The target is the large ribosomal subunit protein bL21 from Bacteria, and the binder is an antibody Fv made of a heavy-chain and a light-chain variable domain.

Target sequence: MTIAVIATGGKQYIVTKDTKVRVEKIDGKKGDTVTFDTVLLIADDAGKACKLGTPKIAGAVVTAKILRQGRAKKVIIGKYKNKTRYRRTQGHKQYFTEVEISNIQEKKG

Starting design: VH: EVQLVESGPGLVQPSQSLSITCTVSGFSLSTYLIHWVRQSPGKGLEWLGVILPFGATKYNAAFISRLSITKDNSKSQVFFKMNSLQPNDTAVYYCDRDTLTEGSLDYWGQGTLVTVSA VL: DVLMTQSPLSLPVSLGDQASISCRSSQTLLSSKGDNYLEWYLQKPGQSPKLLIYKASNRAYGVPDRFSGSGSGTDFTLKISRVEAEDLGVYYCFQSLKLERTFGGGTKLEIK

Computed backbone of the complex, before any changes:
């Protein structure tokens, strides 16, 4: 089973075919195909027979289908005050795109 | 010569965070995986997570909510952080090198004992 | 996750005996390439674990030939043909088929 590491939105994701992953927001709607062309690593099984990028693997692509656009619950920035009977939680909204990996291709022309 | 050295706090209070630094020499973090493993008294070895050459991570599902592994390739250092420690997190913590081709943990640090007060 | 079950948990021996340790996985460790990704480690008292066997049957560098690994799929065995004092310690099996690695519970090899 092939695994890949893709980079998008400043983050890295370990993926295999049929993996559902939430990435930084990408324009598009449900059913759209997305291509990730920044592939840092492709390997079989648990990282064996590994191909490393320098920094990315030329010609490698990972294709995925958008499942939905979403907004994560607020990010809680934890500040613990002295033991008082009241705490406030403040957060920031995080936008994401959920995709399902369709194919990992080592040499895409 | 390949070496890995763990440096940790020794003693941690309950509910606090644990930070351990793994300093490596004799190889590049840009081409090898580093695994974290712990061994508690009376228990065996327990795999905690891995960081891949370009920084992607995978964690043991039991620890994913409180574990963070990062690194700085230019300093040859891997950073292990675990939140919300409890007494049953008392263990010797290891960082281990994984070859890209065999997947074996071929070099282990000496480990660092972390004790969480009861 | 792949569960790894070792037996026995404790194995008392006399020096010169043959020893046999079993490891069973909840899923096959046989890769699509035909390799079994099962390792054995020995942890001697006061030391870090050291690799003994990789891919089920290959001895790591410097491991004496009295150690042999066998098995495939879900059932694996480590044998020590003639136990020496330096062989005492805790033996762990370990799966490396998946990125999420798993250790067995350990088998303590000790003097009767």
């Amino acid at each position: 089973m092939t695994i890949a590491v893709i980079a998008t939105g400043g983050k890295q994701y370990i993926v295999t075919k049929d993996t559902k992953v939430r990435v930084e927001k990408i324009d598009g709607k449900k059913g759209d195909t997305v291509t990730f062309d920044t592939v840092l690593l492709i390997a079989d099984d648990a990282g064996k027979a590994c191909k490393l990028g320098t920094p990315k693997i030329a010609g490698a692509v990972v294709t995925a289908k958008i499942l939905r656009q979403g907004r994560a619950k607020k990010v809680i920035i934890g500040k613990y005050k002295n033991k008082t009977r009241y705490r406030r939680t403040q957060g920031h909204k995080q936008y994401f795109t959920e995709v399902e990996i369709s194919n990992i291709q080592e040499k895409k022309g | 010569e390949v070496q890995l050295v763990e440096s940790g706090p020794g003693l941690v209070q309950p509910s606090q965070s644990l930070s351990i630094t793994c300093t490596v020499s004799g190889f590049s973090l840009s081409t090898y995986l580093i695994h974290w493993v712990r061994q508690s008294p009376g228990k065996g070895l327990e795999w905690l997570g891995v960081i891949l050459p370009f920084g992607a991570t995978k964690y043991n599902a039991a620890f994913i909510s409180r574990l963070s592994i990062t690194k700085d390739n230019s300093k040859s250092q891997v950073f292990f952080k675990m939140n919300s420690l409890q007494p049953n997190d008392t263990a010797v913590y290891y960082c281990d090198r994984d070859t890209l081709t065999e997947g074996s943990l071929d070099y282990w640090g000496q480990g660092t004992l972390v004790t969480v007060s009861a | 996750d792949v569960l790894m079950t070792q037996s026995p948990l404790s194995l008392p021996v006399s020096l010169g005996d043959q020893a046999s340790i079993s490891c069973r996985s909840s899923q096959t460790l046989l890769s699509s390439k035909g390799d079994n990704y099962l390792e054995w480690y020995l942890q001697k008292p006061g030391q870090s674990p050291k690799l003994l066997i990789y891919k089920a049957s290959n001895r790591a560098y410097g491991v004496p030939d009295r150690f042999s690994g066998s098995g495939s799929g879900t059932d694996f065995t480590l044998k020590i043909s003639r136990v020496e004092a330096e062989d005492l310690g805790v033996y762990y099996c370990f799966q490396s088929l998946k990125l999420e690695r798993t250790f067995g519970g350990g088998t303590k090899l000790e003097i009767k």

Every structure and every binding outcome below is a computed estimate, and only experiments could confirm them. Residues are numbered sequentially along each chain shown, not by an antibody numbering scheme.

Trial 1 made three replacements in the starting design: heavy-chain F54->Y in CDR-H2, heavy-chain L100->I in CDR-H3, and light-chain S96->M in CDR-L3. F54 packed on the target's L40 and hydrogen-bonded to Q12 through its backbone. L100 packed on C50 and L52, while the backbone of S96 bonded to K48. The trio is predicted to strengthen binding and became the incumbent. Y54 kept its old contacts, added packing on L52 and P55, and its side chain hydrogen-bonded to the backbone of G53. I100 paired backbone to backbone with A49, and M96 packed on K48. The tyrosine's hydroxyl, which phenylalanine lacks, probably helped, though the three edits were not separated.

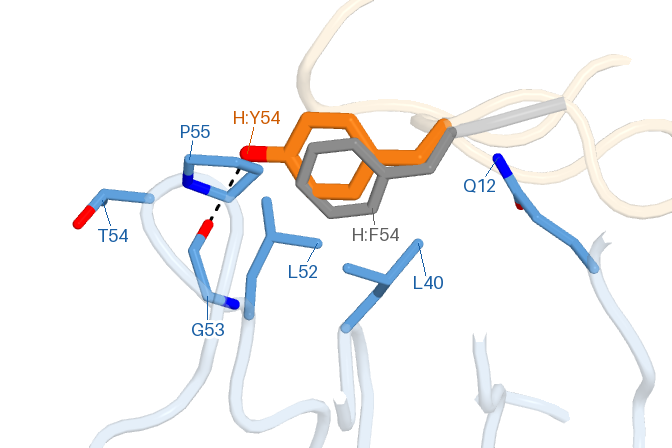
Heavy-chain F54->Y, with the old side chain in gray, the new one in orange and target residues including Q12, L40, L52, G53 and P55 in blue. In every panel, a dashed line is a polar contact in that particular model; only those that persist from model to model count as bonds in the text.

Trial 2 tried heavy-chain Y54->L and A56->W, both in CDR-H2, with light-chain Y37->W in CDR-L1. Y54 had the contacts just described. A56 packed on V5 and I14 and bonded to Q12 through its backbone, and Y37 packed on K48. The set ranks far lower than the incumbent, which stayed. The model did not settle on a reliable placement for the variant, so there are no new contacts to read. One plausible problem is size: tryptophan is far larger than the alanine it replaced.

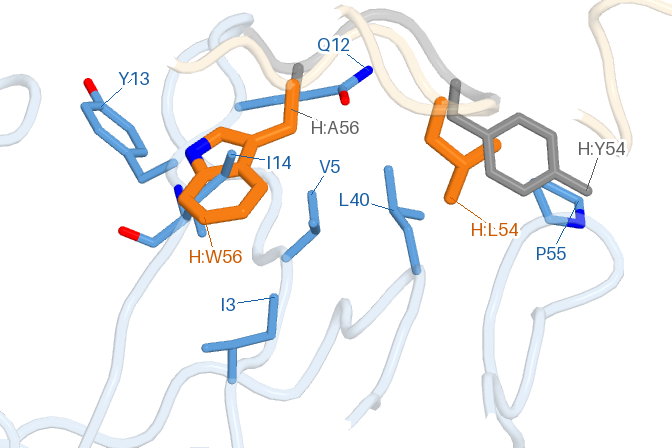
Heavy-chain Y54->L and A56->W, laid onto the earlier design's pose, near the target's V5, Q12, I14 and L40.

Trial 3 enlarged three heavy-chain side chains: T31->F in CDR-H1, A56->I in CDR-H2 and I100->F in CDR-H3. T31 made only slight contact with L52, A56 sat against V5 and I14, and I100 held its backbone pairing with A49. The combination is predicted to weaken binding by a large margin, and it was dropped. Again no dependable pose emerged. Crowding is a reasonable suspicion, but the trial cannot say at which position.

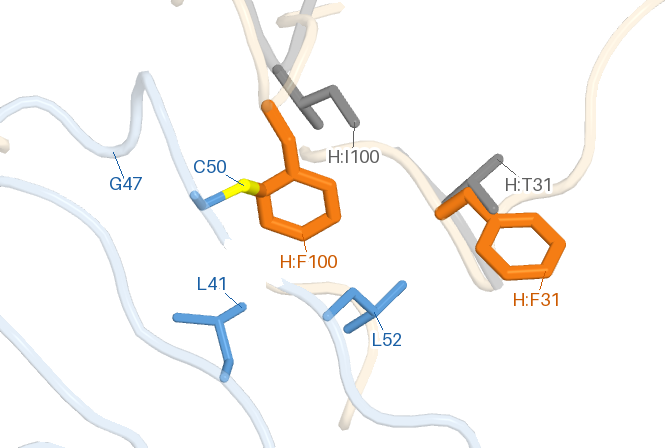
Heavy-chain T31->F and I100->F, near the target's L41, G47, C50 and L52.

Trial 4 was a single replacement, light-chain L99->H in CDR-L3. L99 paired backbone to backbone with the target's D45. The histidine variant is far inferior by the score, so leucine stayed. Its placement was too uncertain to show what happened to that pairing. Histidine is more polar than leucine, which may suit this spot poorly.

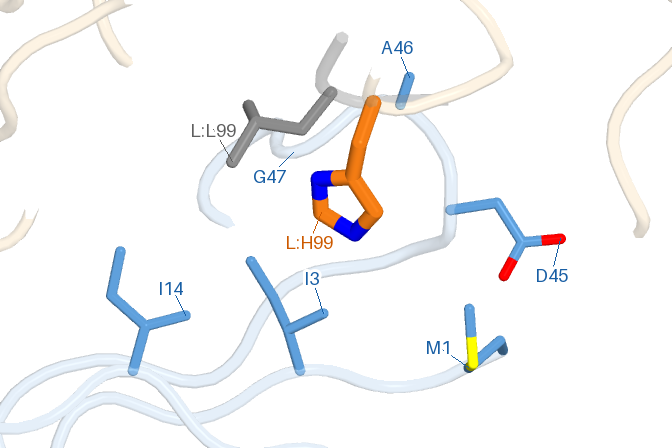
Light-chain L99->H, near the target's I3, I14, D45 and A46.

Trial 5 changed light-chain L97->F, also in CDR-L3, where leucine lightly touched D45 and A46. The replacement is computed to be unfavorable, and the incumbent held. F97 still made only light contacts, now reaching K48 as well, and heavy-chain T31 packed on L52. Those contacts do not explain the loss; at most, they show that a bulkier aromatic ring found no firm footing.

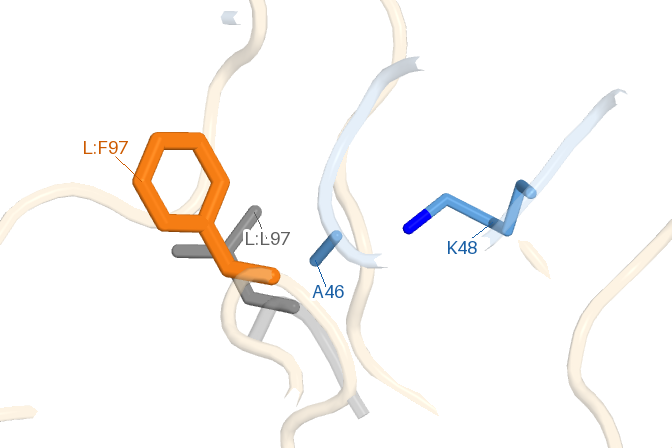
Light-chain L97->F, near the target's A46 and K48.

Trial 6 paired heavy-chain T99->D in CDR-H3 with light-chain L97->N. T99 had no steady contact with the target, and L97 had only its light touches on D45 and A46. The pair is superior by the score, and both replacements were carried forward. D99 still had no steady contact and N97 only brushed D45. Elsewhere, heavy-chain T31 packed on L52 and P53 on L41, while Y54 lost its packing on L52. An acidic residue may gain from the positive charge of nearby K48, but the trial does not show which edit mattered.

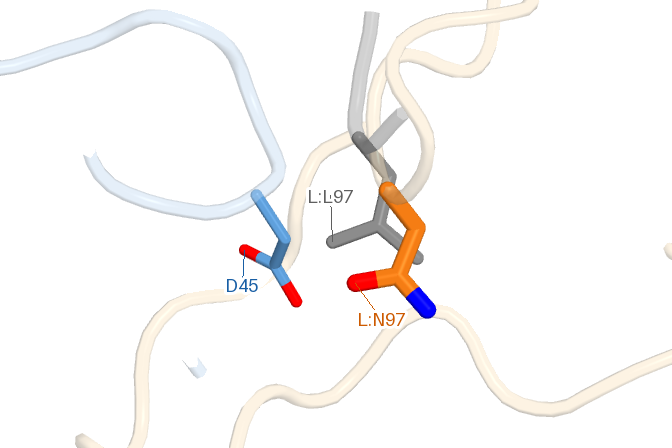
Light-chain L97->N, beside the target's D45.

Trial 7 combined heavy-chain Y54->M with light-chain N97->H and R101->F. Y54 held Q12 through its backbone and G53 through its side chain, N97 grazed D45, and the side chain of R101 bonded to the backbone of A46. Together the replacements are predicted to impair binding, so none was kept. M54 packed on V5, L40 and L41 but lost both hydrogen bonds, F101 lost its bond to A46, and H97 still only grazed D45. New heavy-chain contacts with K48, including a salt bridge from D98, did not make up the difference. The likely cost was exchanging polar side chains for ones that could not replace their hydrogen bonds.

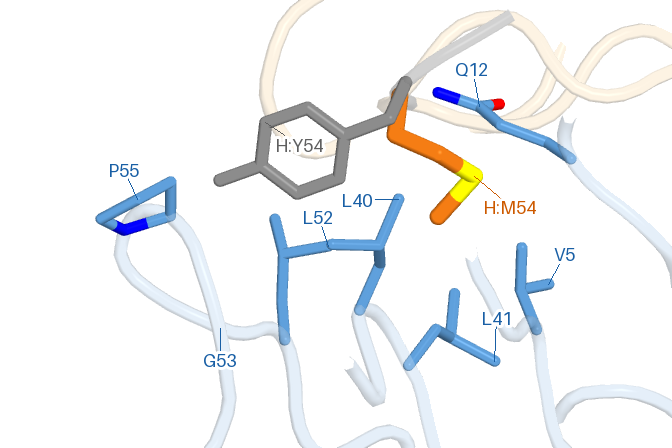
Heavy-chain Y54->M, near the target's V5, Q12, L40, L41 and G53.

Trial 8 trimmed heavy-chain T31->A in CDR-H1, where threonine packed on L52. The smaller residue ranks higher, and A31 joined the incumbent. It touched L52 only lightly, while Y54 regained its packing there. Perhaps the smaller side chain left more room for the tyrosine.

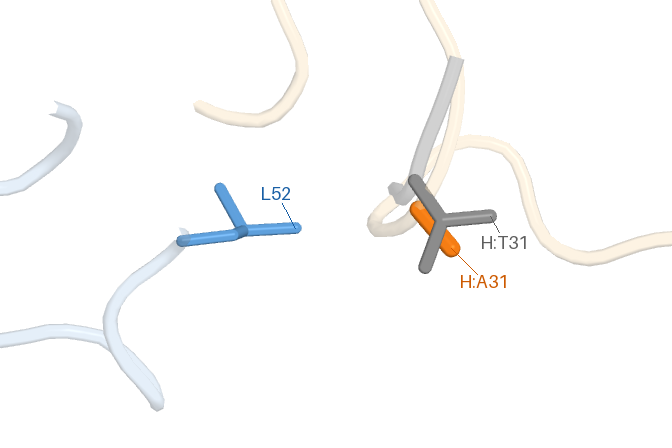
Heavy-chain T31->A, beside the target's L52.

Trial 9 made two conservative-looking changes in CDR-H2, heavy-chain L52->V and Y54->F. L52 packed on I14, and Y54 had its two hydrogen bonds plus packing on L40, L52, G53 and P55. The pair is predicted to weaken binding greatly, and it was not kept. V52 made only weak contacts with V5, I14 and L41. F54 kept its backbone bond to Q12 but lost the side-chain bond to G53 and the packing on G53 and P55. The missing hydroxyl and the shorter valine are both credible causes.

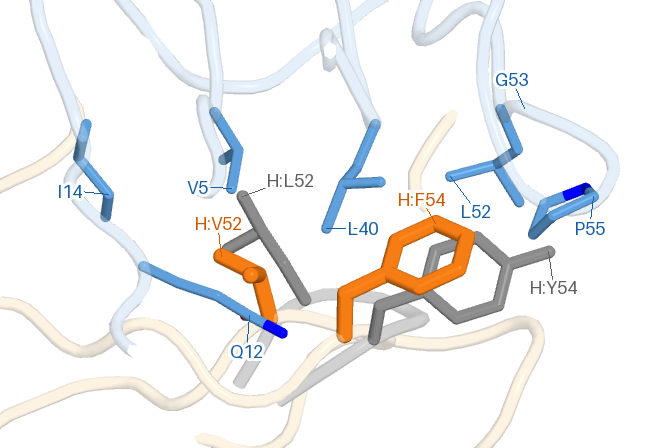
Heavy-chain L52->V and Y54->F, near the target's I14, L40, L52, G53 and P55.

Trial 10 introduced heavy-chain P53->L in CDR-H2, heavy-chain G103->R in CDR-H3 and light-chain Y37->R. P53 packed on L41 and L52, G103 lay lightly against K48, and Y37 lightly against D44. This set is far inferior by the score, and the incumbent remained. No trustworthy pose was found. Arginine at 103 would put positive charge near a lysine, one possible source of trouble among three edits.

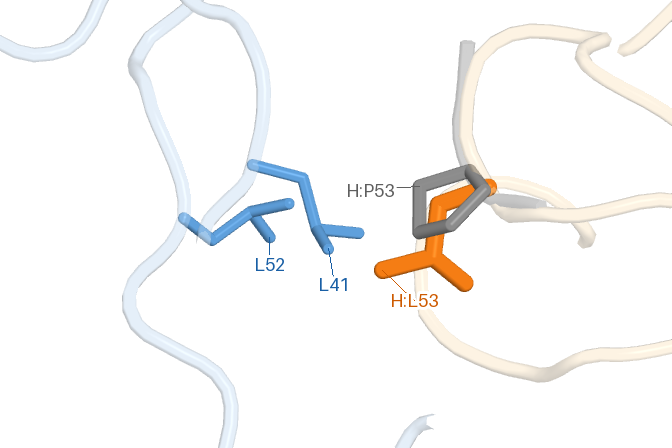
Heavy-chain P53->L, near the target's L41 and L52.

Trial 11 tested heavy-chain T57->V alone. T57, in CDR-H2, made slight contact with I14. The replacement is predicted to leave binding about the same, and the incumbent kept its threonine. V57 touched I14 just as lightly, which fits a swap between side chains of similar size.

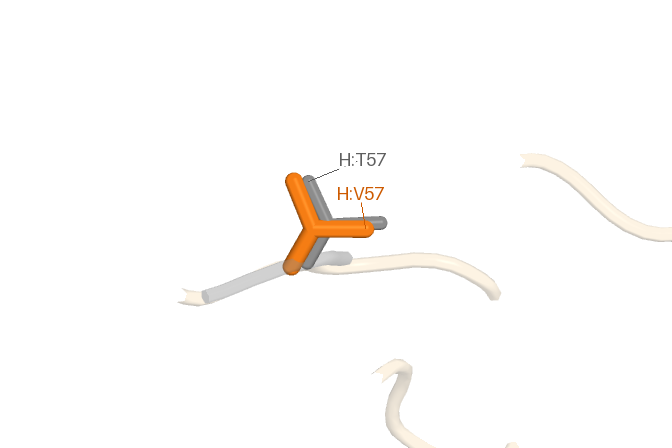
Heavy-chain T57->V, with no target residue close enough to be drawn.

Trial 12 joined that same T57->V to heavy-chain K58->R, also in CDR-H2, and light-chain Y37->L. T57 and K58 each grazed I14, and Y37 grazed D44. The combination is computed to be favorable, and all three replacements entered the incumbent. R58 packed on I14, V57 still only grazed it, and L37 had no steady contact. Heavy-chain L52 and I100 both packed on L41, and the backbone of D99 bonded to K48, although light-chain M96 lost its packing on K48. Since T57->V alone had changed little, the gain more likely came from R58, L37 or the combination.

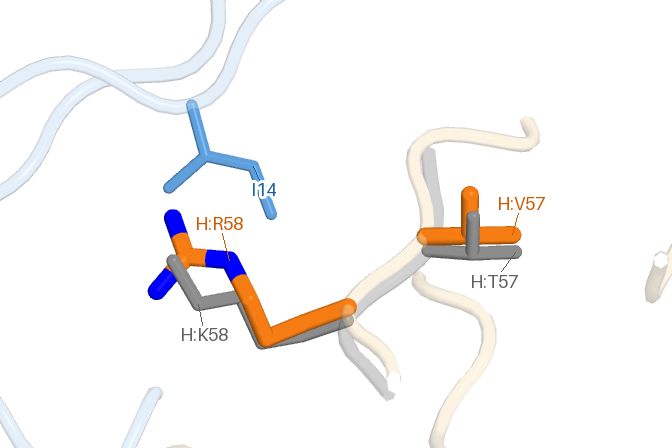
Heavy-chain T57->V and K58->R, near the target's I14.

Trial 13 replaced heavy-chain Y54->W, heavy-chain T101->M in CDR-H3 and light-chain L99->V. Y54 had its full set of contacts, T101 lightly touched K48 and A49, and L99 packed on I14 while pairing with D45. The trio ranks far lower and was set aside. The variant's pose was unreliable, so the contacts offer no explanation. Tryptophan is bulkier than tyrosine and lacks its hydroxyl, which may have hurt.

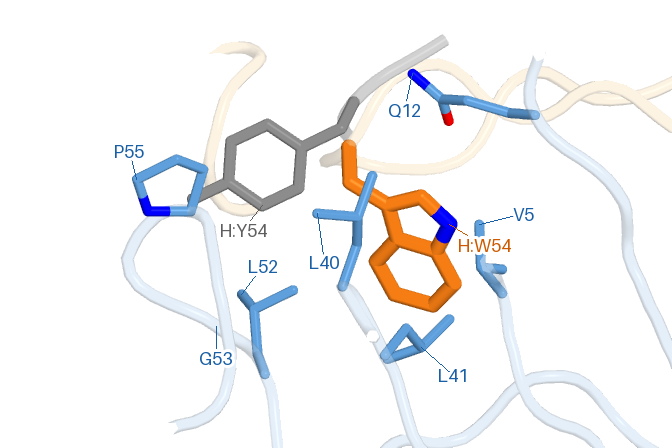
Heavy-chain Y54->W, laid onto the earlier design's pose, near the target's Q12, L40, L52, G53 and P55.

Trial 14 changed only heavy-chain D99->S, at a position whose backbone bonded to K48. Serine is predicted to impair binding, so aspartate stayed. S99 kept the backbone bond, but I100 lost its packing on L41. Losing a negative charge close to a lysine is the simplest reading.

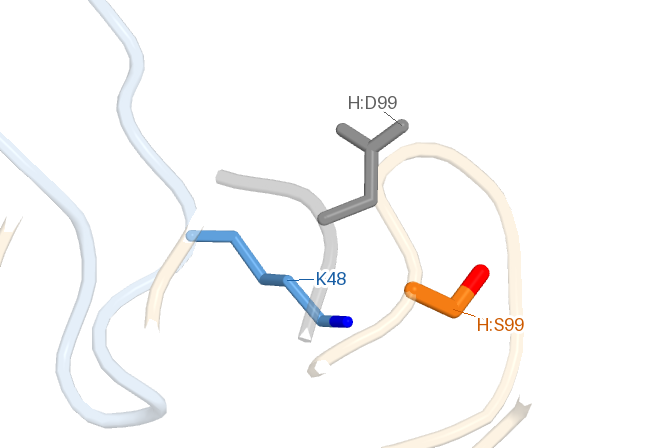
Heavy-chain D99->S, beside the target's K48.

Trial 15 changed light-chain M96->K, where methionine lightly touched A46 and K48. The lysine is inferior by the score, and M96 was retained. K96 placed its positive charge close to that of K48, and heavy-chain G103 lost its backbone bond to the same target residue. Repulsion between like charges is the probable reason.

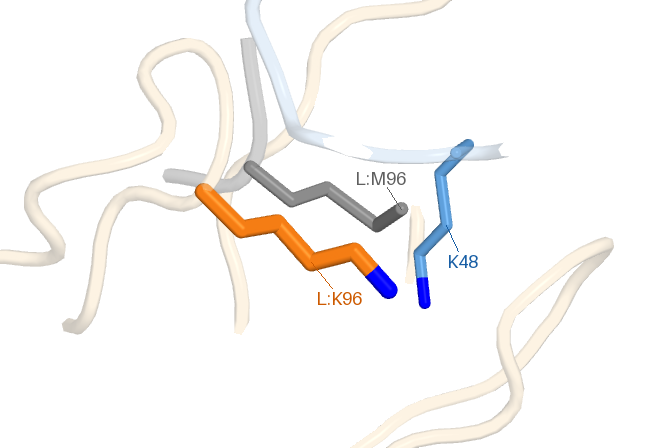
Light-chain M96->K, beside the target's K48.

Trial 16 altered heavy-chain L33->V in CDR-H1 with D98->L and I100->M in CDR-H3. L33 grazed G47, D98 formed a salt bridge with K48, and I100 packed on L41 and A49 while pairing with A49. The set is computed to be highly unfavorable, and the incumbent stood. L98 could only graze G47, and V33 had no steady contact. M100 kept its pairing with A49 and gained contacts with C50, but lost its packing on L41. Losing the salt bridge is a likely contributor, though not an isolated one.

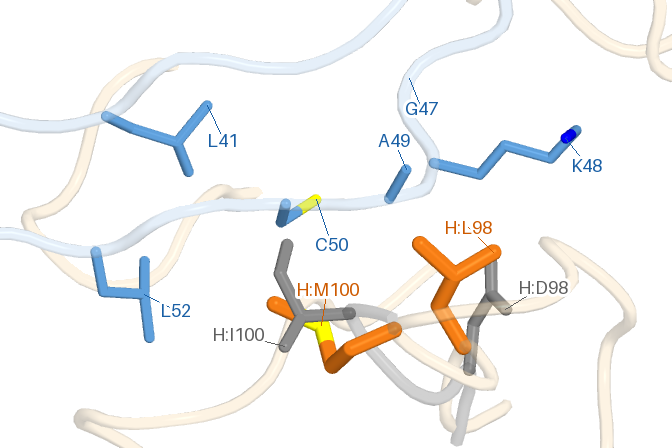
Heavy-chain D98->L and I100->M, near the target's L41, K48, A49 and C50.

Trial 17 placed an acid beside the lysine with heavy-chain G103->E. G103 bonded to K48 through its backbone. Despite the opposite charges, the replacement is predicted to weaken binding by a wide margin, and glycine stayed. E103 had no steady contact, and L52 and I100 lost their packing on L41. Glycine's small size probably matters more here than added charge.

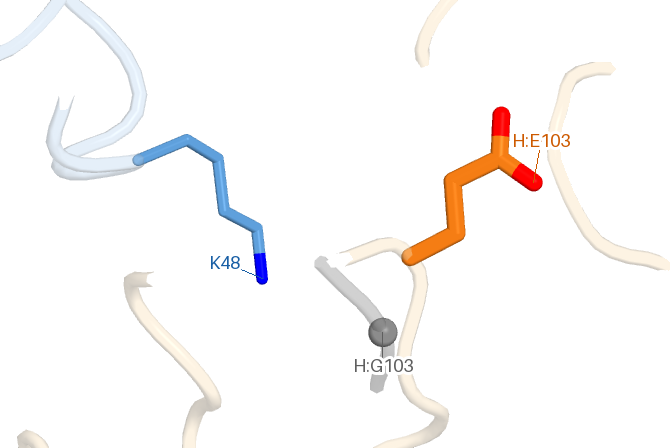
Heavy-chain G103->E, beside the target's K48.

The best design is therefore the incumbent from trial 12, which ranks far above the starting design and has a confidently predicted interface.

Final design: VH: EVQLVESGPGLVQPSQSLSITCTVSGFSLSAYLIHWVRQSPGKGLEWLGVILPYGAVRYNAAFISRLSITKDNSKSQVFFKMNSLQPNDTAVYYCDRDDITEGSLDYWGQGTLVTVSA VL: DVLMTQSPLSLPVSLGDQASISCRSSQTLLSSKGDNLLEWYLQKPGQSPKLLIYKASNRAYGVPDRFSGSGSGTDFTLKISRVEAEDLGVYYCFQMNKLERTFGGGTKLEIK

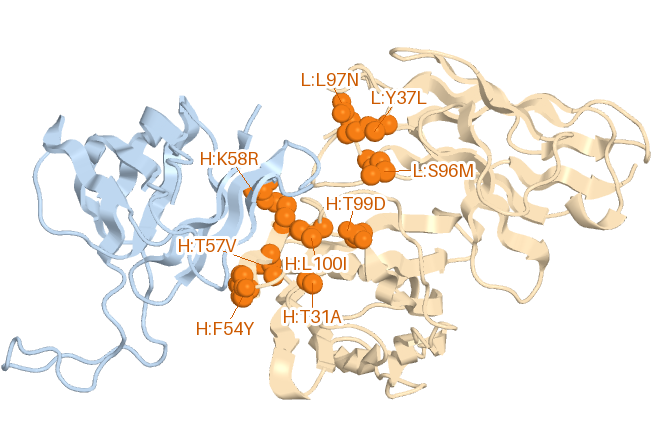
The whole final complex, with the target in pale blue, the binder in pale orange and the side chains that differ from the start as orange spheres.

What the predictions favor on this target is a greasy CDR-H2 set against V5, I14, L40, L41 and L52, with polar contacts around it. Heavy-chain 54 is best as tyrosine, which packs and hydrogen-bonds at once; phenylalanine, leucine, methionine and tryptophan all fared worse, though always alongside other edits. Leucine at 52, proline at 53 and a small alanine at 56 also look worth keeping, with the same reservation. Alanine at 31 did better than threonine on its own, and arginine at 58 is promising but not isolated.

Around K48, the predictions favor acids at heavy-chain 98 and 99, with the clearest support at 99, and glycine at 103. They disfavor a lysine at light-chain 96. Isoleucine suits heavy-chain 100 better than the larger phenylalanine or the methionine tried there, again in mixed trials. On the light chain, leucine at 99 should not become histidine, and R101 is worth keeping for its bond to A46. K98 forms a predicted salt bridge with D45, but it was never varied. Above all, avoid bulk where the interface is tight and positive charge beside K48. Whether this design truly binds remains unknown.